Tuning a minibinder against a Marinobacter porin domain

The target is a porin domain-containing protein from Marinobacter.

Target sequence: MSFASAALIQEVGYDTGVKDDSAIGYAIFGAAKFQATDALSIQGNVNYTDGANGYLWRSGTNYYGEDAYVNGDSVETIVGYSANLGATIKIGPGSLSAVYGMATMDWDDAAADGLSVGDKHERNTNAFLTYKWVPVKSVTLGVEYGRYEVKKVDGDEGDANRLMFAAQYNF

Starting binder, 83 residues: GTLMIMIETWFYDDYTITRVTVRYEDDGKTVTLTFDSDDEEDVDIEFDKDDDGYLVISVTISADDGSSASMTMRVKADADDFL

This is the structural model for those sequences.
């Protein structure tokens, strides 16, 4: 069993030249991996953020959530968290992985402060199935199916399916 | 160093987007090139075998304005092992 943890601190602010403010954002990360057999591993991670929501676990370029909002003249941070769980098994010349996870942002304080938040992402859920192999030295190939689901604060929902092929050459 | 080519097809309810990402990293420096297409005919991905039997991967991306970019990766491996 292996474990990892990390934390970061950042400043989030605005400056219009007339008004300015800032706040401290942070993120806390924990991960674990368990080698259940020679061929099978199980892994997962959790992330808690406040004003550092770019560090939440989620896929897709459109899932970056805001770190903070402005309430009057003050910067107020937004809380988020994410978790995922997956397994990887050796099959043939490569490995098959399945991962499922979610990220959530808490918009309650922003809504109470009068911001229009209905169109904001409240939850992103992702599932992946990936096969990866090294057919020859220096080349890694991968194929992946991904499902992406979003729920907005107003209850609206959307989804996408993704098929990916990747080739990486190391030199 | 590393060279990566990633081809994604995103399926939404009423449309499809194909995205090609090429990432080059060497000596701590990274260059990333990303192209999106709402028409699969604008992205050409070819898998081929060269004269020595090695795998060749070619990606050509054409934008609506007539601009294009292409990249070819040759893998020192028997192409028949992948096909």
């Amino acid at each position: 069993m292996s474990f990892a943890s990390a934390a970061l601190i950042q400043e989030v602010g605005y400056d219009t030249g007339v008004k300015d403010d800032s706040a401290i954002g942070y993120a806390i990360f924990g991960a674990a991996k368990f080698q259940a057999t020679d061929a099978l591993s199980i892994q997962g991670n959790v992330n808690y953020t406040d004003g550092a929501n770019g560090y939440l676990w989620r896929s897709g370029t459109n899932y970056y959530g805001e770190d903070a909002y402005v309430n009057g003249d003050s910067v107020e941070t937004i809380v988020g968290y994410s978790a995922n769980l997956g397994a990887t098994i050796k099959i043939g010349p490569g490995s098959l992985s399945a991962v499922y996870g979610m990220a959530t942002m808490d918009w309650d304080d922003a809504a109470a402060d009068g911001l229009s938040v209905g169109d904001k992402h409240e939850r992103n859920t992702n599932a992946f199935l990936t096969y990866k192999w090294v057919p020859v030295k220096s080349v890694t190939l991968g194929v992946e199916y991904g499902r992406y689901e979003v729920k907005k604060v107003d209850g609206d929902e959307g989804d996408a399916n993704r098929l990916m092929f990747a080739a990486q050459y190391n030199f | 160093g590393t060279l990566m080519i990633m081809i994604e097809t995103w399926f939404y309810d009423d449309y499809t987007i194909t995205r090609v990402t090429v990432r080059y990293e060497d000596d701590g420096k990274t260059v990333t090139l990303t192209f999106d297409s709402d028409d699969e005919e604008d992205v050409d991905i070819e898998f081929d075998k060269d004269d020595d039997g090695y795998l060749v991967i070619s990606v050509t991306i054409s934008a609506d304005d007539g601009s294009s970019a292409s990249m070819t990766m040759r893998v020192k491996a028997d192409a028949d092992d992948f096909l």

The site is the target strand from Asp159 to Phe171, plus nearby Tyr148. The binder's first strand lies antiparallel to it, with the odd positions from 1 to 11 making backbone hydrogen bonds. All structures here are modelled, and the effects on binding are estimates that no experiment has tested.

Each variant is compared with the parent, the best design so far, whose sequence carries forward unless replaced. Residues numbered above 83 belong to the target; all others are the binder's unless stated.

Variant 1. L3I+I5L+E8S+D26Y. Leu3 and Ile5 pair with target Tyr169 and Ala167, Glu8 touches Met164 and salt-bridges Arg162, and Asp26 rests on Phe171. Does the binder become less sticky? Result: yes, far less, by prediction. No reliable pose emerges. Losing the salt bridge may contribute, but the swaps cannot be separated.

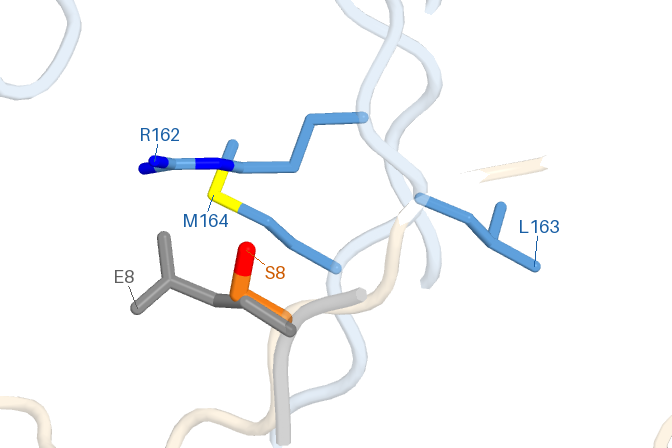
E8S beside target Arg162, Leu163 and Met164, with the old side chain gray, the new one orange and target residues blue. Dashes in these pictures mark polar contacts in a single prediction; some don't hold up in repeat predictions, and the text doesn't count them.

Variant 2. T2E+T9L+F11Y+S70T. Thr2 lies against target Gln168, Thr9 and Phe11 pair with Leu163 and Asn161, and Ser70 has no steady contact. How well does this variant bind? Result: better than before, the model predicts, and it becomes the parent. The new residues keep the same partners, so contacts do not explain the gain.

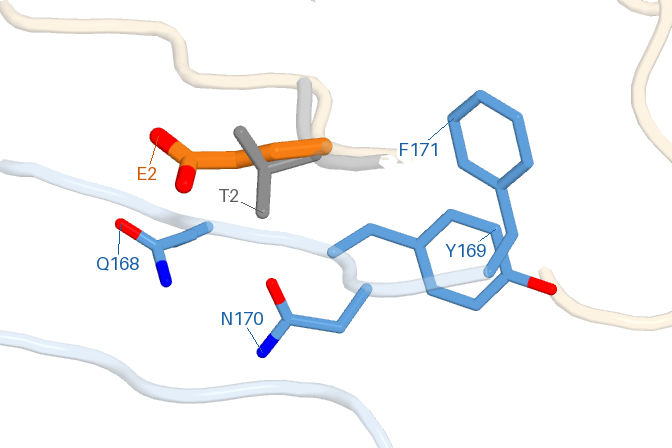
T2E beside target Gln168 to Phe171.

Variant 3. E2G+E8A. Glu2 rests on target Gln168, and Glu8 salt-bridges Arg162. True or false: the binder no longer binds as well as the parent. Result: true, predicted binding is weaker. Gly2 only grazes the target, while Ala8 still touches Arg162 and Met164 but offers no charge. Either loss could matter, as could glycine's flexibility within a strand.

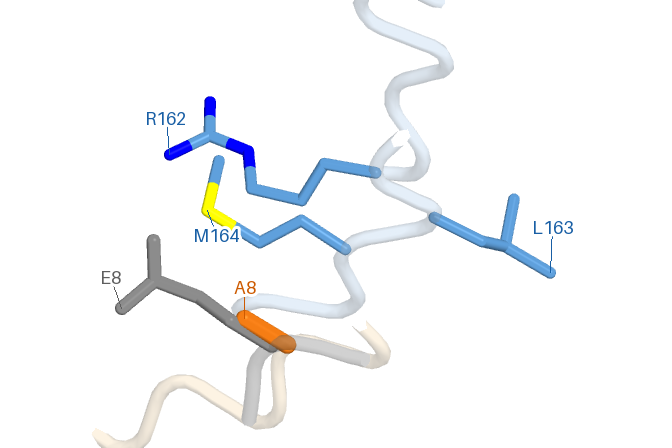
E8A beside target Arg162, Leu163 and Met164.

Variant 4. E2L+Y12N+R19H+E25S. Glu2 touches target Gln168, and Tyr12 sits on Ala160 and hydrogen-bonds to target Asn62. Arg19 and Glu25 brush target Thr61 and Phe171, respectively. Do these swaps weaken binding? Result: yes, in the model. Leu2 keeps Gln168, Asn12 merely skims Asn161, and His19 and Ser25 lack steady contacts. Leu3 gains Tyr169 and Phe171 packing, but Tyr24 and Asp26 leave Phe171. Losing the Tyr12 ring is one plausible cost.

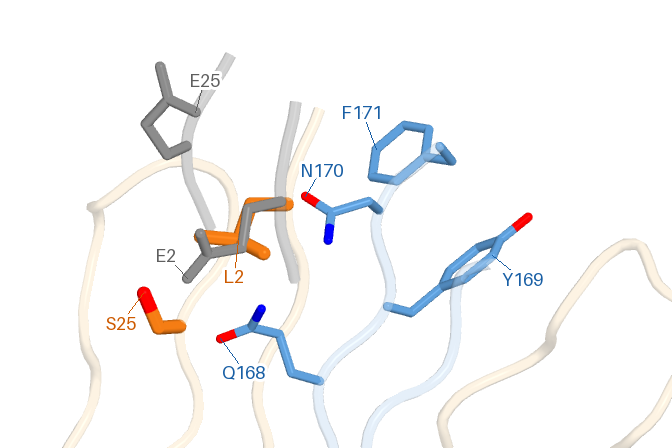
E2L and E25S with target Gln168 to Phe171.

Variant 5. L3T+Y11L. Leu3 pairs with target Tyr169, and Tyr11 both pairs with and lies against Asn161. Is the binder less sticky now? Result: yes, it is predicted to be much less so, with no dependable pose. Both new residues can still make backbone bonds, which suggests that side-chain size or shape matters at one or both positions.

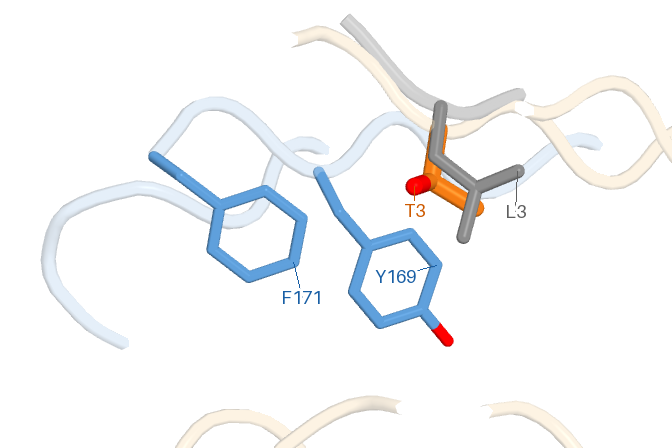
L3T beside target Tyr169 and Phe171.

Variant 6. M4L+F35L+S37A. Met4 lightly touches target Ala167 and Gln168, while Phe35 and Ser37, in the third strand, have no steady contact. How well does the binder hold? Result: better, as computed, making this the new parent. Leu4 still only grazes the target, but Glu2 gains a hydrogen bond to Gln168. The swaps may help indirectly by settling the strand.

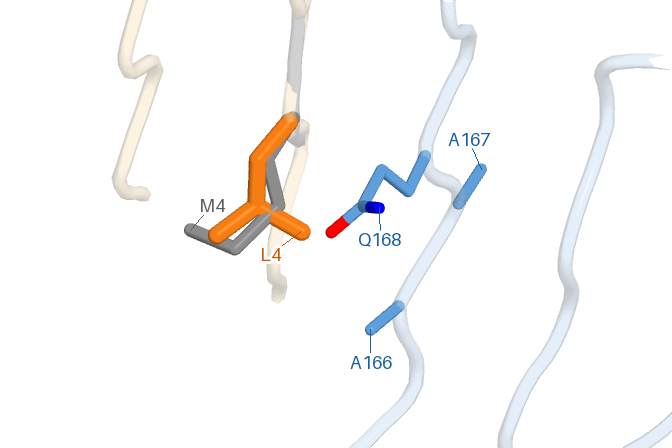
M4L beside target Ala166, Ala167 and Gln168.

Variant 7. I5E+E8P+L9M+E25D. Ile5 and Leu9 pair with target Ala167 and Leu163, Glu8 salt-bridges Arg162, and Glu25 skims Phe171. True or false: binding falls below the parent's. Result: true, and the predicted drop is large. The model cannot place the binder with confidence. Proline probably distorts the strand while removing the salt bridge, and Glu5 puts charge into a nonpolar row.

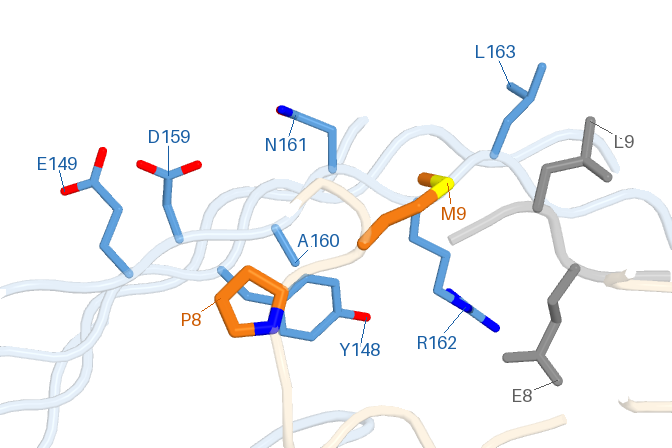
L9M and E8P, laid onto the parent's pose, with target Tyr148, Glu149 and Asp159 to Leu163.

Variant 8. E2L+L4F+K76H+F82L. Glu2 hydrogen-bonds to target Gln168, Leu4 grazes Ala166 to Gln168, Lys76 brushes Phe171, and Phe82 rests on Tyr169. Is binding weakened? Result: no, predicted binding looks about the same, and the parent stays. Leu2 touches Gln168 without the hydrogen bond, Phe4 covers Ala166, and His76 and Leu82 keep the old contacts. That bond seems dispensable, unless the added packing compensates.

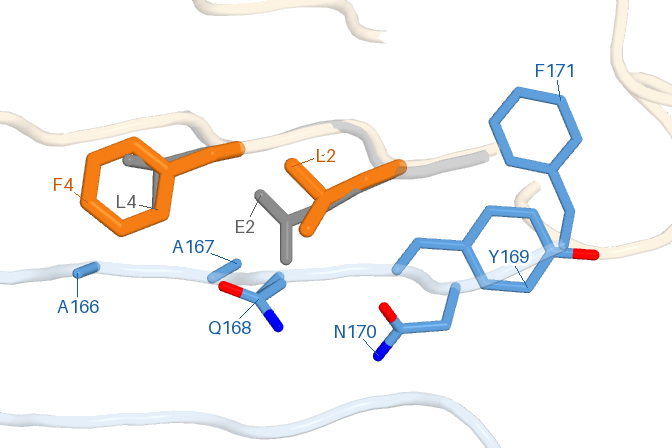
E2L and L4F beside target Ala166 to Phe171.

Variant 9. E2D+M6F. Glu2 hydrogen-bonds to target Gln168, and Met6 lies across Met164 and Ala166. Does the binder lose stickiness? Result: yes, a great deal in the prediction, and its pose becomes uncertain. A rigid ring may fit poorly where flexible methionine sat, though the shorter acid at position 2 is not tested separately here.

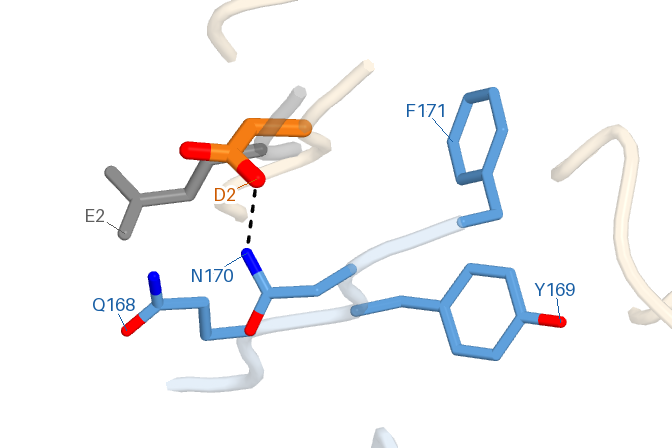
E2D beside target Gln168 to Phe171.

Variant 10. M6G+W10M. Met6 covers target Met164 and Ala166, and Trp10 spans Tyr148, Ala160 and Arg162. How well does this variant bind? Result: less well, according to the model. Gly6 hardly reaches the target, Met10 retains only Arg162, and Glu8 stops packing against that arginine. The likely cost is reduced coverage of this face of the sheet.

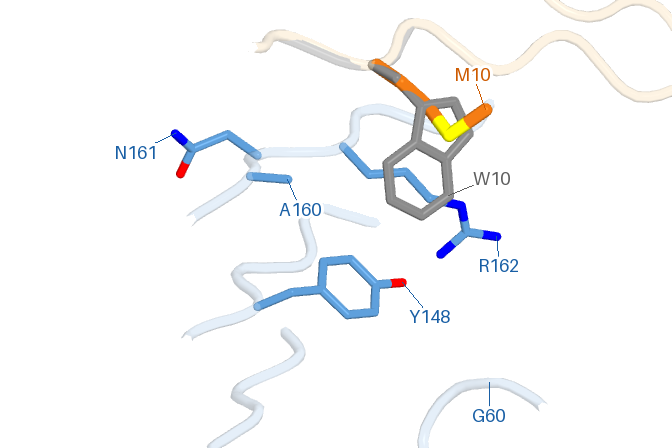
W10M with target Gly60, Tyr148 and Ala160 to Arg162.

Variant 11. E2Y+L3F+L9A+Y12H. Glu2 hydrogen-bonds to target Gln168, Leu3 and Leu9 pair with Tyr169 and Leu163, and Tyr12 sits on Ala160. True or false: the parent binds better. Result: true, by prediction. The backbone pairing survives, Tyr2 touches Gln168 and Asn170, Leu4 meets Gln168, and His12 trades Ala160 for a hydrogen bond to the Asp159 backbone. These gains may not repay the bulk lost at positions 9 and 12.

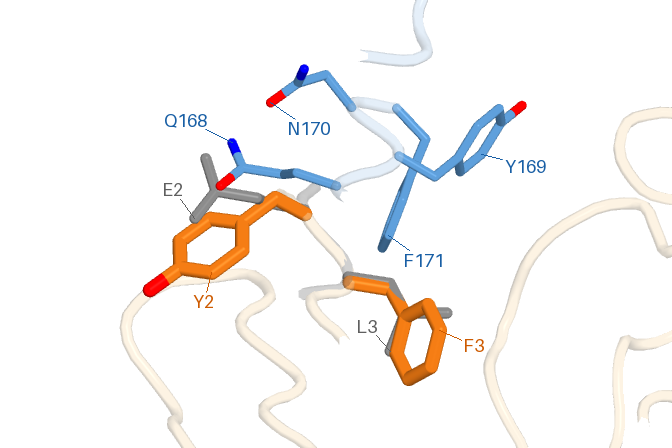
E2Y and L3F beside target Gln168 to Phe171.

Variant 12. E2I+L3H+K76Q+F82L. Glu2 hydrogen-bonds to target Gln168, Leu3 pairs with Tyr169, Lys76 skims Phe171, and Phe82 touches Tyr169. Do the swaps weaken binding? Result: yes, severely in the model, leaving no trustworthy pose. Variant 8 tolerates Leu82 and other changes at positions 2 and 76, so polar His3 beside the target's aromatic rings is the leading suspect.

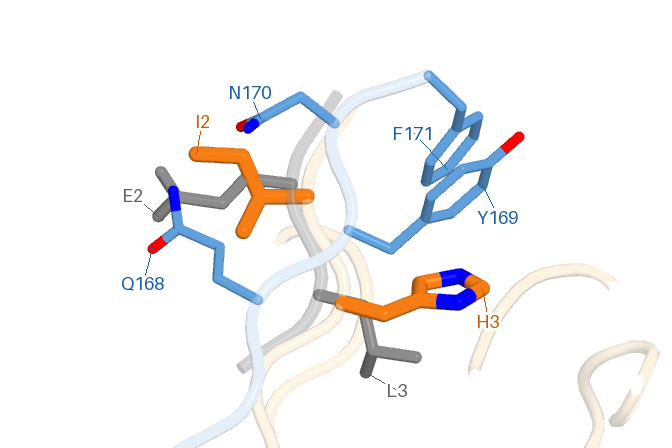
E2I and L3H beside target Gln168 to Phe171.

Variant 13. E2D+Y11H. Glu2 hydrogen-bonds to target Gln168, and Tyr11 pairs with and rests on Asn161. Does the binder become less sticky? Result: no, it is computed to be about equally sticky, and the parent is kept. Asp2 and the Gly1 backbone bond to Asn170, while His11 keeps the pairing but loses the packing. Tolerance of Asp2 here points toward Phe6 as the trouble in variant 9.

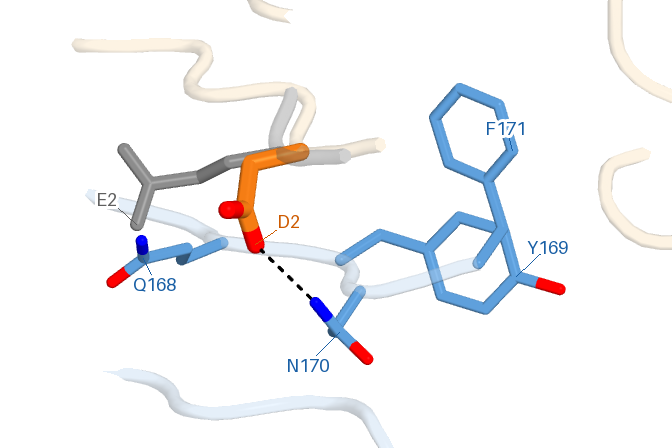
E2D beside target Gln168 to Phe171.

Variant 14. Y24F+F82Y. Tyr24 lies against target Phe171, and Phe82 against Tyr169. How well does the binder hold afterward? Result: far less well, the model estimates, with no convincing pose. Only a hydroxyl is removed and another added, and the contacts do not explain so large an effect.

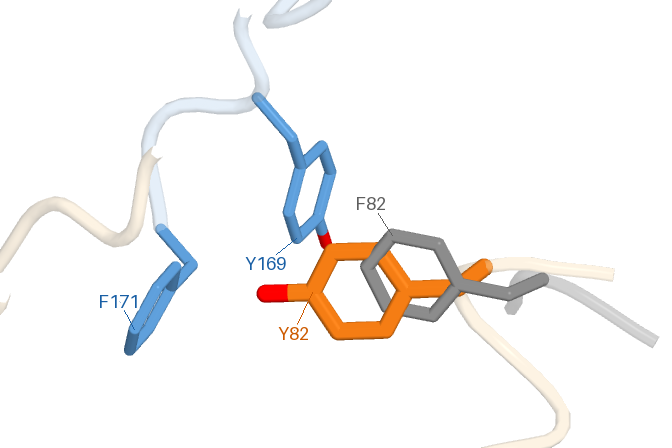
F82Y, laid onto the parent's pose, with target Tyr169 and Phe171.

Variant 15. E8R+W10Y+F82L. Glu8 salt-bridges target Arg162, Trp10 spans Tyr148, Ala160 and Arg162, and Phe82 touches Tyr169. True or false: the binder no longer matches the parent. Result: true, predicted binding is much weaker and the placement unreliable. Arg8 would face another positive charge at Arg162, and the smaller Tyr10 probably covers less surface.

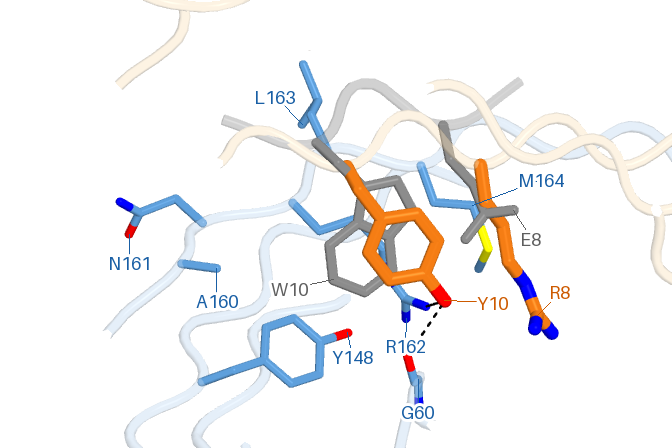
W10Y and E8R with target Gly60, Tyr148 and Ala160 to Met164.

Variant 16. E8P+Y12N+Y24F. Glu8 salt-bridges target Arg162, Tyr12 sits on Ala160, and Tyr24 on Phe171. Does this weaken binding? Result: yes, greatly, by prediction, and no pose is well supported. Proline again probably disrupts the strand, but each of these swaps also appears in an earlier weaker variant, so blame remains shared.

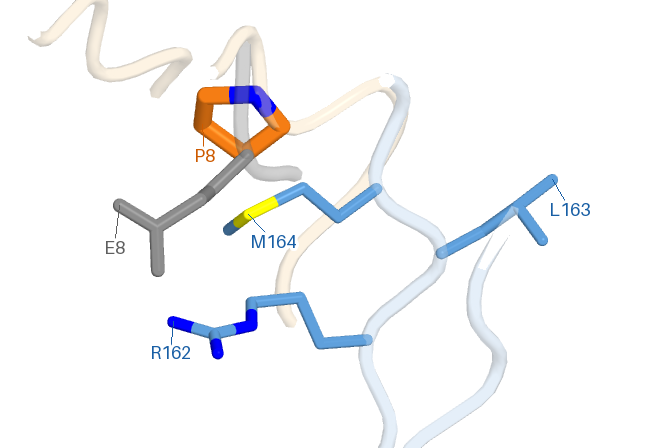
E8P beside target Arg162, Leu163 and Met164.

Variant 17. E2L+I7P+Y12E. Glu2 hydrogen-bonds to target Gln168, Ile7 pairs with Phe165, and Tyr12 rests on Ala160. Is the binder less sticky? Result: yes, far less as modelled. Leu2 and Leu4 touch Gln168, and Pro7 lies on Phe165 with a backbone bond remaining. However, proline has no amide hydrogen to donate, which likely impairs pairing. Glu12 only grazes Ala160 and Asp159, whose like charge may repel it.

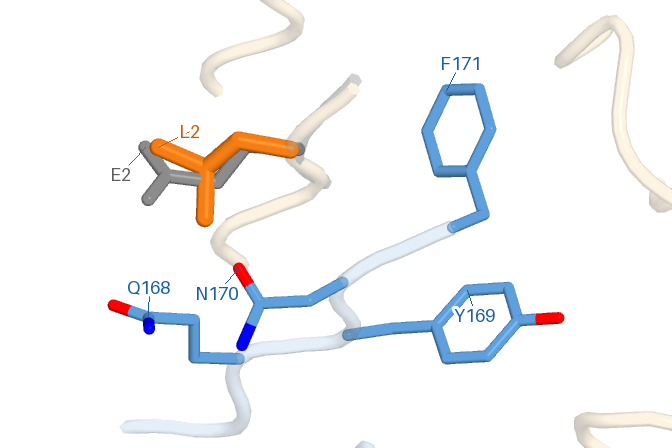
E2L beside target Gln168 to Phe171.

Variant 18. D38P+S58N. Asp38, in the third strand, and Ser58, in the fifth, have no steady target contact. How well does this variant bind? Result: better than the parent, by prediction, so both swaps are kept. Neither new residue makes steady contact, though Leu4 now settles against target Gln168. The benefit is presumably indirect, perhaps through the binder's own fold.

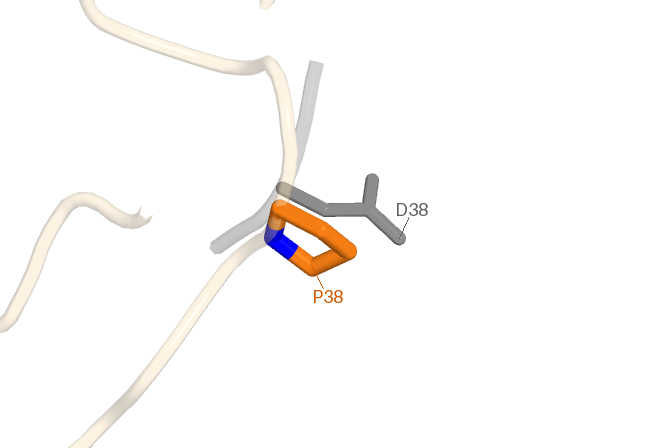
D38P, with no target residue close enough to be drawn.

Variant 18 is the best overall, carrying T2E+M4L+T9L+F11Y+F35L+S37A+D38P+S58N+S70T. It is predicted to bind far better than the start, with a confidently modelled interface.

Final binder: GELLIMIELWYYDDYTITRVTVRYEDDGKTVTLTLDAPDEEDVDIEFDKDDDGYLVINVTISADDGSSATMTMRVKADADDFL

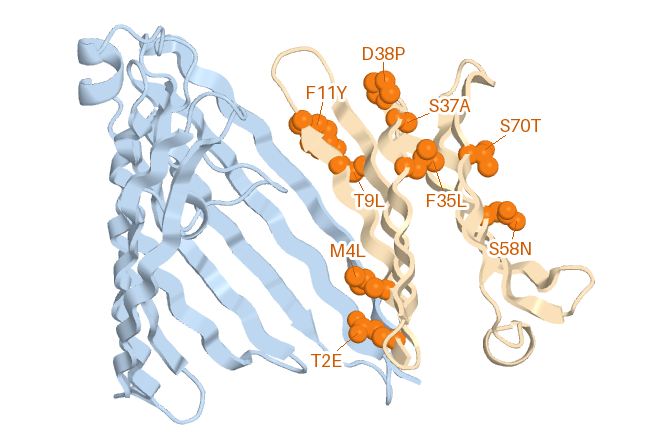
The final complex, with the target pale blue, the binder pale orange and side chains that differ from the start as orange spheres.

The predictions favor an unbroken binder strand, paired through positions 1, 3, 5, 7, 9 and 11 with the target from Phe171 back to Asn161. They favor nonpolar Leu3, Ile5, Ile7 and Leu9, and a ring at position 11. On the strand's other face, they favor flexible Met6 over target Met164 and Ala166, acidic Glu8 against Arg162, and broad Trp10 across Tyr148, Ala160 and Arg162. Tyr12 covers Ala160, while Tyr24, Asp26 and a nonpolar residue at 82 gather around the target's aromatic end. Positions 2 and 4 appear more forgiving.

The models disfavor proline or glycine within the pairing strand, loss or reversal of the charge at 8, polar residues at 3 or 5, and smaller side chains at 10 or 12. Because every variant combines swaps, these preferences are inferences. Positions away from the interface also deserve attention, since changes there alone can improve predicted binding.